Interviewer: The target is the LPS export ABC transporter periplasmic protein LptC, from a Flavobacteriales bacterium.

Target sequence: MKYIIPLLAVVIMVSGCSNNYVLKQSTINEYQLSFEDINGIQFYNSHDIVLTNYEEVKSDKSTSKGNLNVNFDKQVDQVIIKANTKGRIIKDLGENKYAVSFEPDNTKQLVFGRRAKDDVFHLQAIEWKNGRGKVQYGDKVYFTHAGADECSLRFNLNRRFKENRKTHVAKGNKVK

Starting minibinder: SEEEKARKELKKLMKELTKKAQKAVDEGNIDDFDDIAEEIVEEAEEYFTKAGAEEYVDEFFQVLFVLEDRLKEYKAAL

Predicted structure:
Amino acid sequence: MKYIIPLLAVVIMVSGCSNNYVLKQSTINEYQLSFEDINGIQFYNSHDIVLTNYEEVKSDKSTSKGNLNVNFDKQVDQVIIKANTKGRIIKDLGENKYAVSFEPDNTKQLVFGRRAKDDVFHLQAIEWKNGRGKVQYGDKVYFTHAGADECSLRFNLNRRFKENRKTHVAKGNKVK
Amino acid sequence: SEEEKARKELKKLMKELTKKAQKAVDEGNIDDFDDIAEEIVEEAEEYFTKAGAEEYVDEFFQVLFVLEDRLKEYKAAL
Repeated sequence: MKYIIPLLAVVIMVSGCSNNYVLKQSTINEYQLSFEDINGIQFYNSHDIVLTNYEEVKSDKSTSKGNLNVNFDKQVDQVIIKANTKGRIIKDLGENKYAVSFEPDNTKQLVFGRRAKDDVFHLQAIEWKNGRGKVQYGDKVYFTHAGADECSLRFNLNRRFKENRKTHVAKGNKVK
Repeated sequence: SEEEKARKELKKLMKELTKKAQKAVDEGNIDDFDDIAEEIVEEAEEYFTKAGAEEYVDEFFQVLFVLEDRLKEYKAAL
């Protein structure tokens, strides 16, 4: 029992001492990261992101007749961004949101935004329905798997940025 | 196989959902589609969760999104 307690404590301490960060607004503030700094950081998605688009057969002639002809046997267009894929924050969208690119084609980007509950930046969607999201990716609309909103951005903070912390050590006010 | 059964059930439920969307168009009840579809959505979630095929729940919801967008398009064109 005594030896189990020290081992458990060591595990807790090790998990808290990593240079591996999750992007939070507090992290940006603590290290005074400018957008230029953030744009230069290599990010990695924490979870798989699976985007699916159904291409339906359009029965165009019947649209004016009030027929809703939808055929889901067509080829499915799917984009898979596996966990730990290299991503880059390429644009500050304001409102605590960033555009993130996981492909060389920067027109293909996803939005990550700050979640107030935990201060962590998570994948955003145009609309969420029962944990599944509707997103724009390139020139198409895609739909996520359940739980995609749990995806965050991980990174290793460069030592140079750690040294840029705003720290001022007061020298004191000596009384004569 | 279990996979073949699950895909068959997915296609069945997708057809049923599409039929309800078309019925909503025919009856002018487009705004009620979410309520109309609720039973099929619950059926799909229950079936695929029991089958260990939750990715088919994801696929079913994507179909739901598509049908809702098409219903909005029809409504706007009226």

Designer: All structures and binding outcomes here are computed, not measured.

Interviewer: What does the first trial, V57I/D58M, do?

Designer: Predicted binding is essentially unchanged, so the starting design remains the current lead. On the binder's third helix, Ile57 rests against target Arg132 as valine does. Met58 gives up aspartate's salt bridge to that arginine and meets target His145, while binder Glu45 picks up a bridge to Arg132, which may compensate.

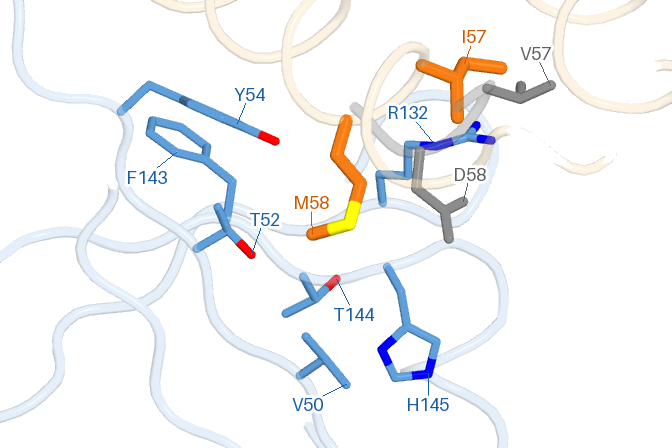
V57I/D58M near target Arg132 and His145, with old side chains gray, new ones orange and target residues blue. Only one of the repeated predictions is pictured each time, with dashes for its possible hydrogen bonds; the text goes by what most predictions agree on, which may be fewer bonds.

Interviewer: And D69F?

Designer: It ranks lower and is set aside. Binder Asp69, on helix 3, forms a salt bridge with target Lys134, which phenylalanine cannot do. That loss is a plausible cause, though the mutant cannot be placed reliably on the target.

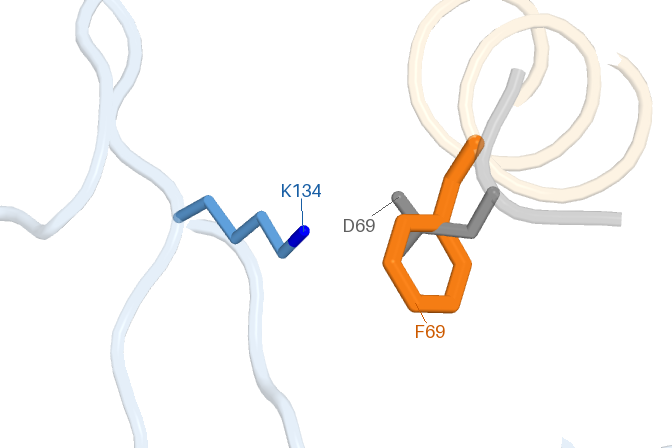
D69F beside target Lys134.

Interviewer: What about M14I, in the first helix?

Designer: Predicted affinity falls, so methionine stays. Binder Met14 lies against target Phe72, and its flexible chain may reach the ring better than a shorter, branched one. The mutant's binding position is too uncertain to confirm this.

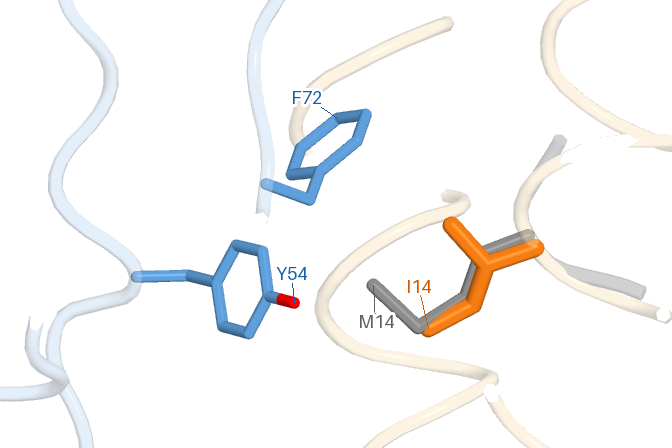
M14I with target Tyr54 and Phe72.

Interviewer: How does F61I fare?

Designer: It comes out far ahead in the prediction and becomes the current lead. On helix 3, both side chains touch target Lys129, Asn130 and Arg132, so those contacts alone don't explain the gain. The smaller hydrophobic residue may let the helix settle better: binder Glu45 gains a salt bridge to target Arg132, and binder Glu59 and Gln62 reach target Phe72, although binder Leu67 leaves it.

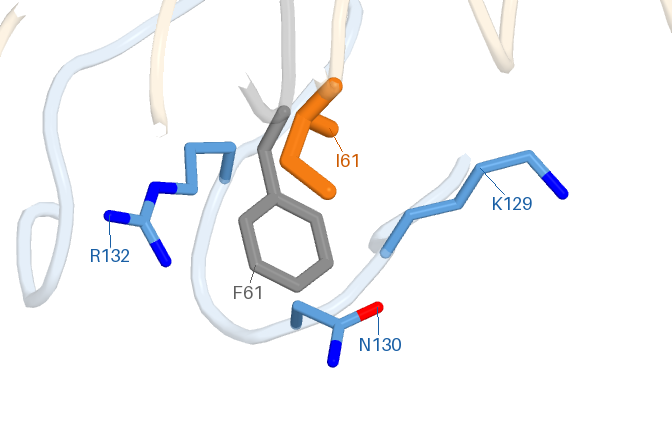
F61I among target Lys129, Asn130 and Arg132.

Interviewer: What happens next door with Q62A?

Designer: Predicted binding is improved, and the mutation joins F61I in the current lead. Binder Gln62 hydrogen-bonds to target Asn53 and the backbone of Tyr54. Alanine drops those bonds but still touches the target's Tyr54, Phe72 and Phe143, suggesting that this aromatic patch suits a small nonpolar group. Binder Asp58 also gains contact with target His145.

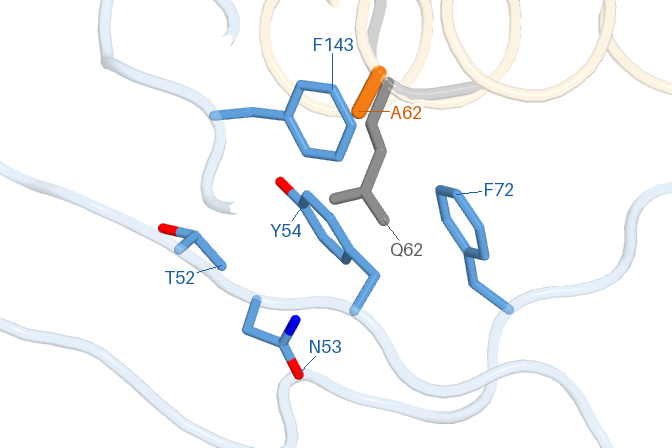
Q62A with target Asn53, Tyr54, Phe72 and Phe143.

Interviewer: And L67N?

Designer: It is predicted to weaken binding greatly, so leucine stays. Binder Leu67, on helix 3, leans on target Leu68. A polar amide probably suits that hydrophobic neighbor poorly, but the prediction offers no dependable arrangement for the mutant.

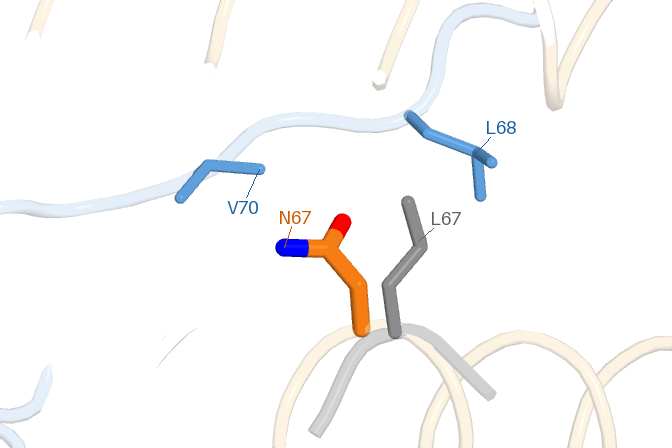
L67N near target Leu68 and Val70.

Interviewer: What does Q22N do?

Designer: It ranks about level with the current lead and is not kept. On helix 1, binder Gln22 touches target Leu68. The shorter asparagine keeps that contact, hydrogen-bonds to the same residue's backbone and reaches target Gly66. Binder Thr18 and Leu67 lose their contacts with target Leu68, perhaps cancelling the benefit.

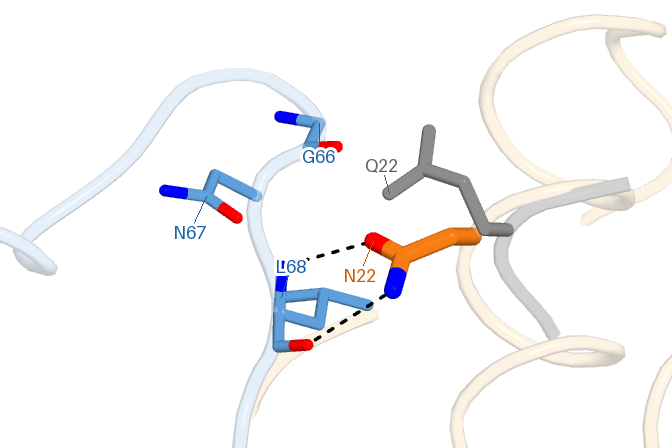
Q22N alongside target Gly66, Asn67 and Leu68.

Interviewer: How about R70H?

Designer: Predicted affinity holds about steady, and arginine stays. Binder Arg70, on helix 3, makes a salt bridge with target Glu56 and a hydrogen bond to the backbone of target Asn69. Histidine instead hydrogen-bonds to Glu56 and touches target Thr63, so a polar partner may suffice without a full charge.

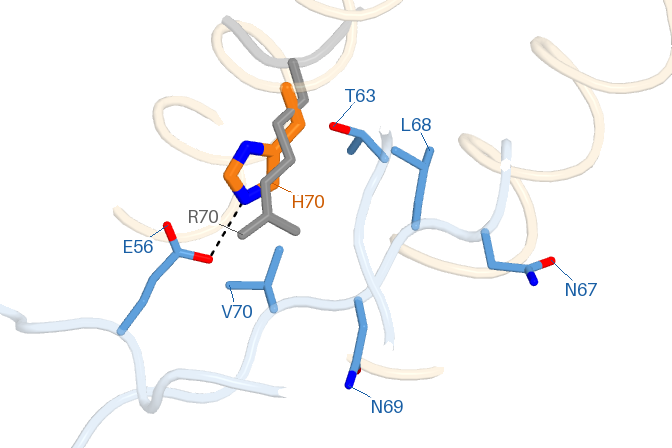
R70H with target Glu56, Thr63 and Asn69.

Interviewer: What comes of E54Q/F65S?

Designer: The pair comes out far behind in the prediction and is dropped. On helix 3, binder Gln54 loses glutamate's salt bridge to target Arg132. Binder Phe65 spreads across the target's strands, touching Glu127 through Lys129, Arg132 through Lys134, and Phe143. Serine keeps only Phe143 and a hydrogen bond to Glu127, and the binder shifts. This trial cannot divide the blame between the mutations.

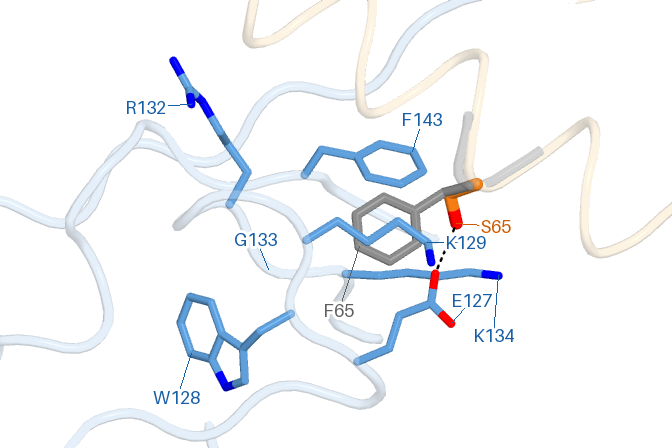
F65S with target Glu127, Trp128, Lys129, Lys134 and Phe143.

Interviewer: And F65N alone?

Designer: Predicted binding is sharply reduced, so phenylalanine stays. Asparagine touches target Lys129 and Phe143 and hydrogen-bonds to target Asn130 and the Lys129 backbone, but much of the ring's coverage disappears and the binder shifts again. Hydrogen bonds apparently cannot replace a broad nonpolar face, which can lie along even the hydrocarbon stems of charged residues.

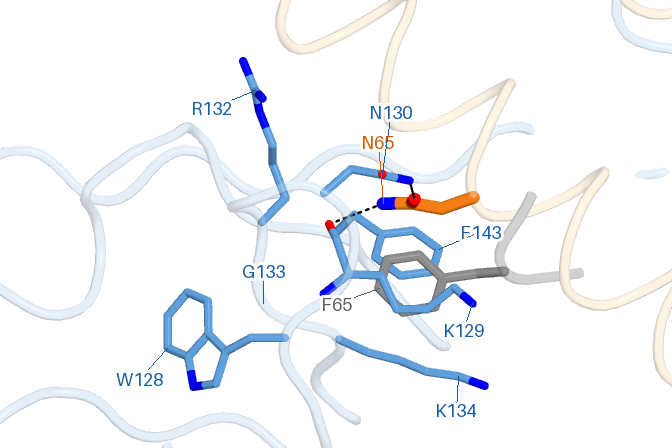
F65N among target Lys129, Asn130 and Phe143.

Interviewer: Where does L64Q land?

Designer: It ranks about the same, leaving the current lead in place. Leucine and glutamine both meet target Lys129 from helix 3, so this spot seems to tolerate a polar side chain of similar size.

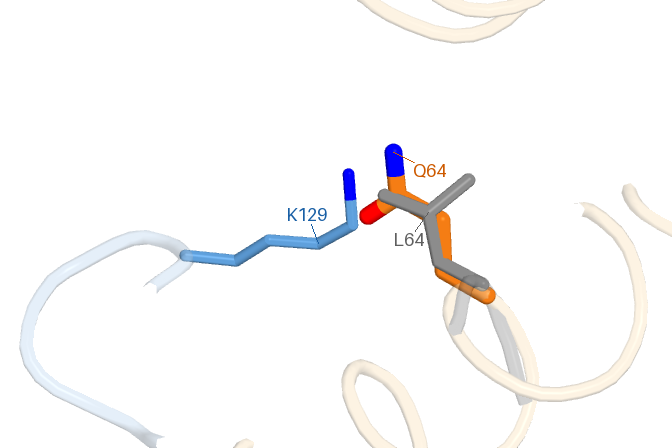
L64Q beside target Lys129.

Interviewer: What about V57A/V66I?

Designer: Predicted affinity rises, and both helix 3 mutations enter the current lead. Binder Ala57 only grazes target Arg132, where valine makes fuller contact. Binder Val66 touches target Val70 and Phe72, whereas isoleucine touches Phe72 and Phe143. Binder Met14 and Leu67 also regain target Phe72. The extra carbon may fill the aromatic patch better, but neither mutation appears alone, so the credit belongs to the pair.

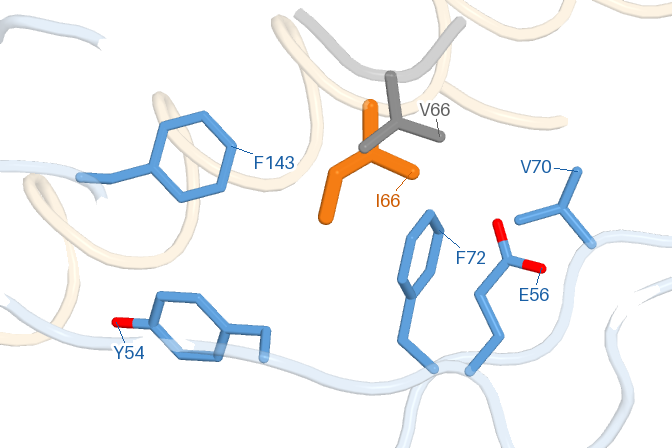
V66I near target Val70, Phe72 and Phe143.

Interviewer: How does E59H compare?

Designer: Predicted binding is about unchanged, so glutamate stays. On helix 3, histidine keeps the contact with target Tyr54 and adds a hydrogen bond to the backbone of target Phe72. Binder Met14 loses Phe72, possibly offsetting that bond.

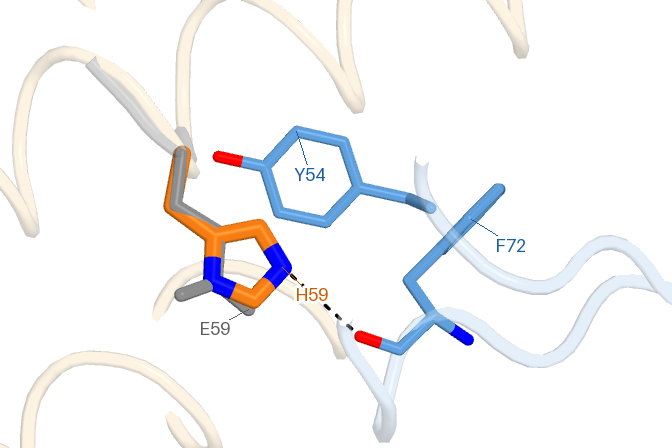
E59H with target Tyr54 and Phe72.

Interviewer: And R70K?

Designer: The ranking hardly moves, and the current lead stands. Lysine reproduces arginine's salt bridge to target Glu56 and its contact with target Val70. Together with histidine, this suggests that several partners for Glu56 can serve.

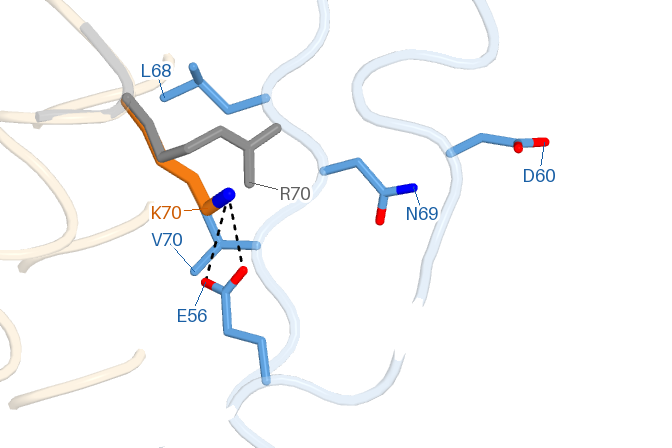
R70K near target Glu56 and Val70.

Interviewer: What does V41G do, in the second helix?

Designer: It ranks lower and is not kept. Both residues merely brush target Asn130, so direct contact doesn't explain the result. Glycine may destabilize the helix or loosen the binder's core. Elsewhere, binder Leu67 loses target Phe72, while binder Arg70 gains a salt bridge to target Asp60.

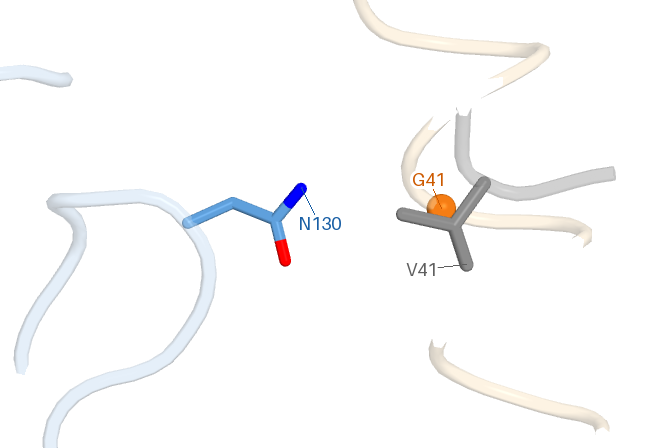
V41G with target Asn130.

Interviewer: Which design ranks highest overall?

Designer: The one carrying V57A/F61I/Q62A/V66I. It comes out far ahead of the start in the prediction, with a confidently modelled interface.

Final sequence: SEEEKARKELKKLMKELTKKAQKAVDEGNIDDFDDIAEEIVEEAEEYFTKAGAEEYADEFIAVLFILEDRLKEYKAAL

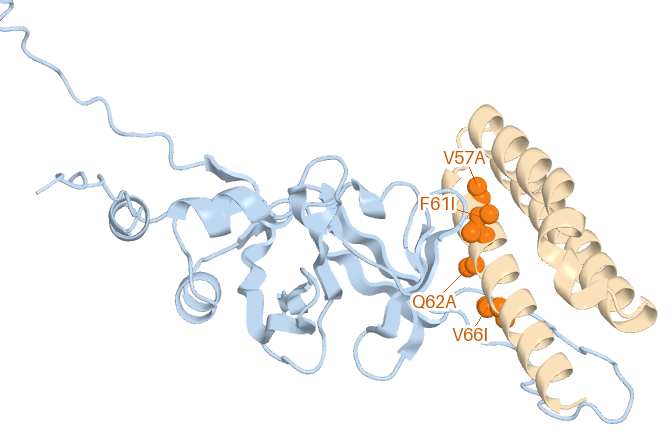
The whole final complex, with the target pale blue, the binder pale orange and the V57A/F61I/Q62A/V66I side chains as orange spheres.

Interviewer: So what does this target want from a binder?

Designer: The predictions favor a third helix with nonpolar side chains of well-matched size. Binder Ile61 sits against target Lys129, Asn130 and Arg132, and binder Phe65 lays a broad ring across the strands. The target's aromatic patch takes a small binder Ala62 and a larger Ile66, the latter favored together with Ala57. They also favor keeping binder Leu67 hydrophobic, Met14 flexible and Asp69 acidic opposite target Lys134.

Binder positions 22, 59 and 64 tolerate the polar replacements tried, and position 70 accepts arginine, lysine or histidine. Avoid small polar residues at 65 or 67, isoleucine at 14, phenylalanine at 69 and glycine at 41. In these predictions, a close nonpolar fit appears to count for more than added hydrogen bonds.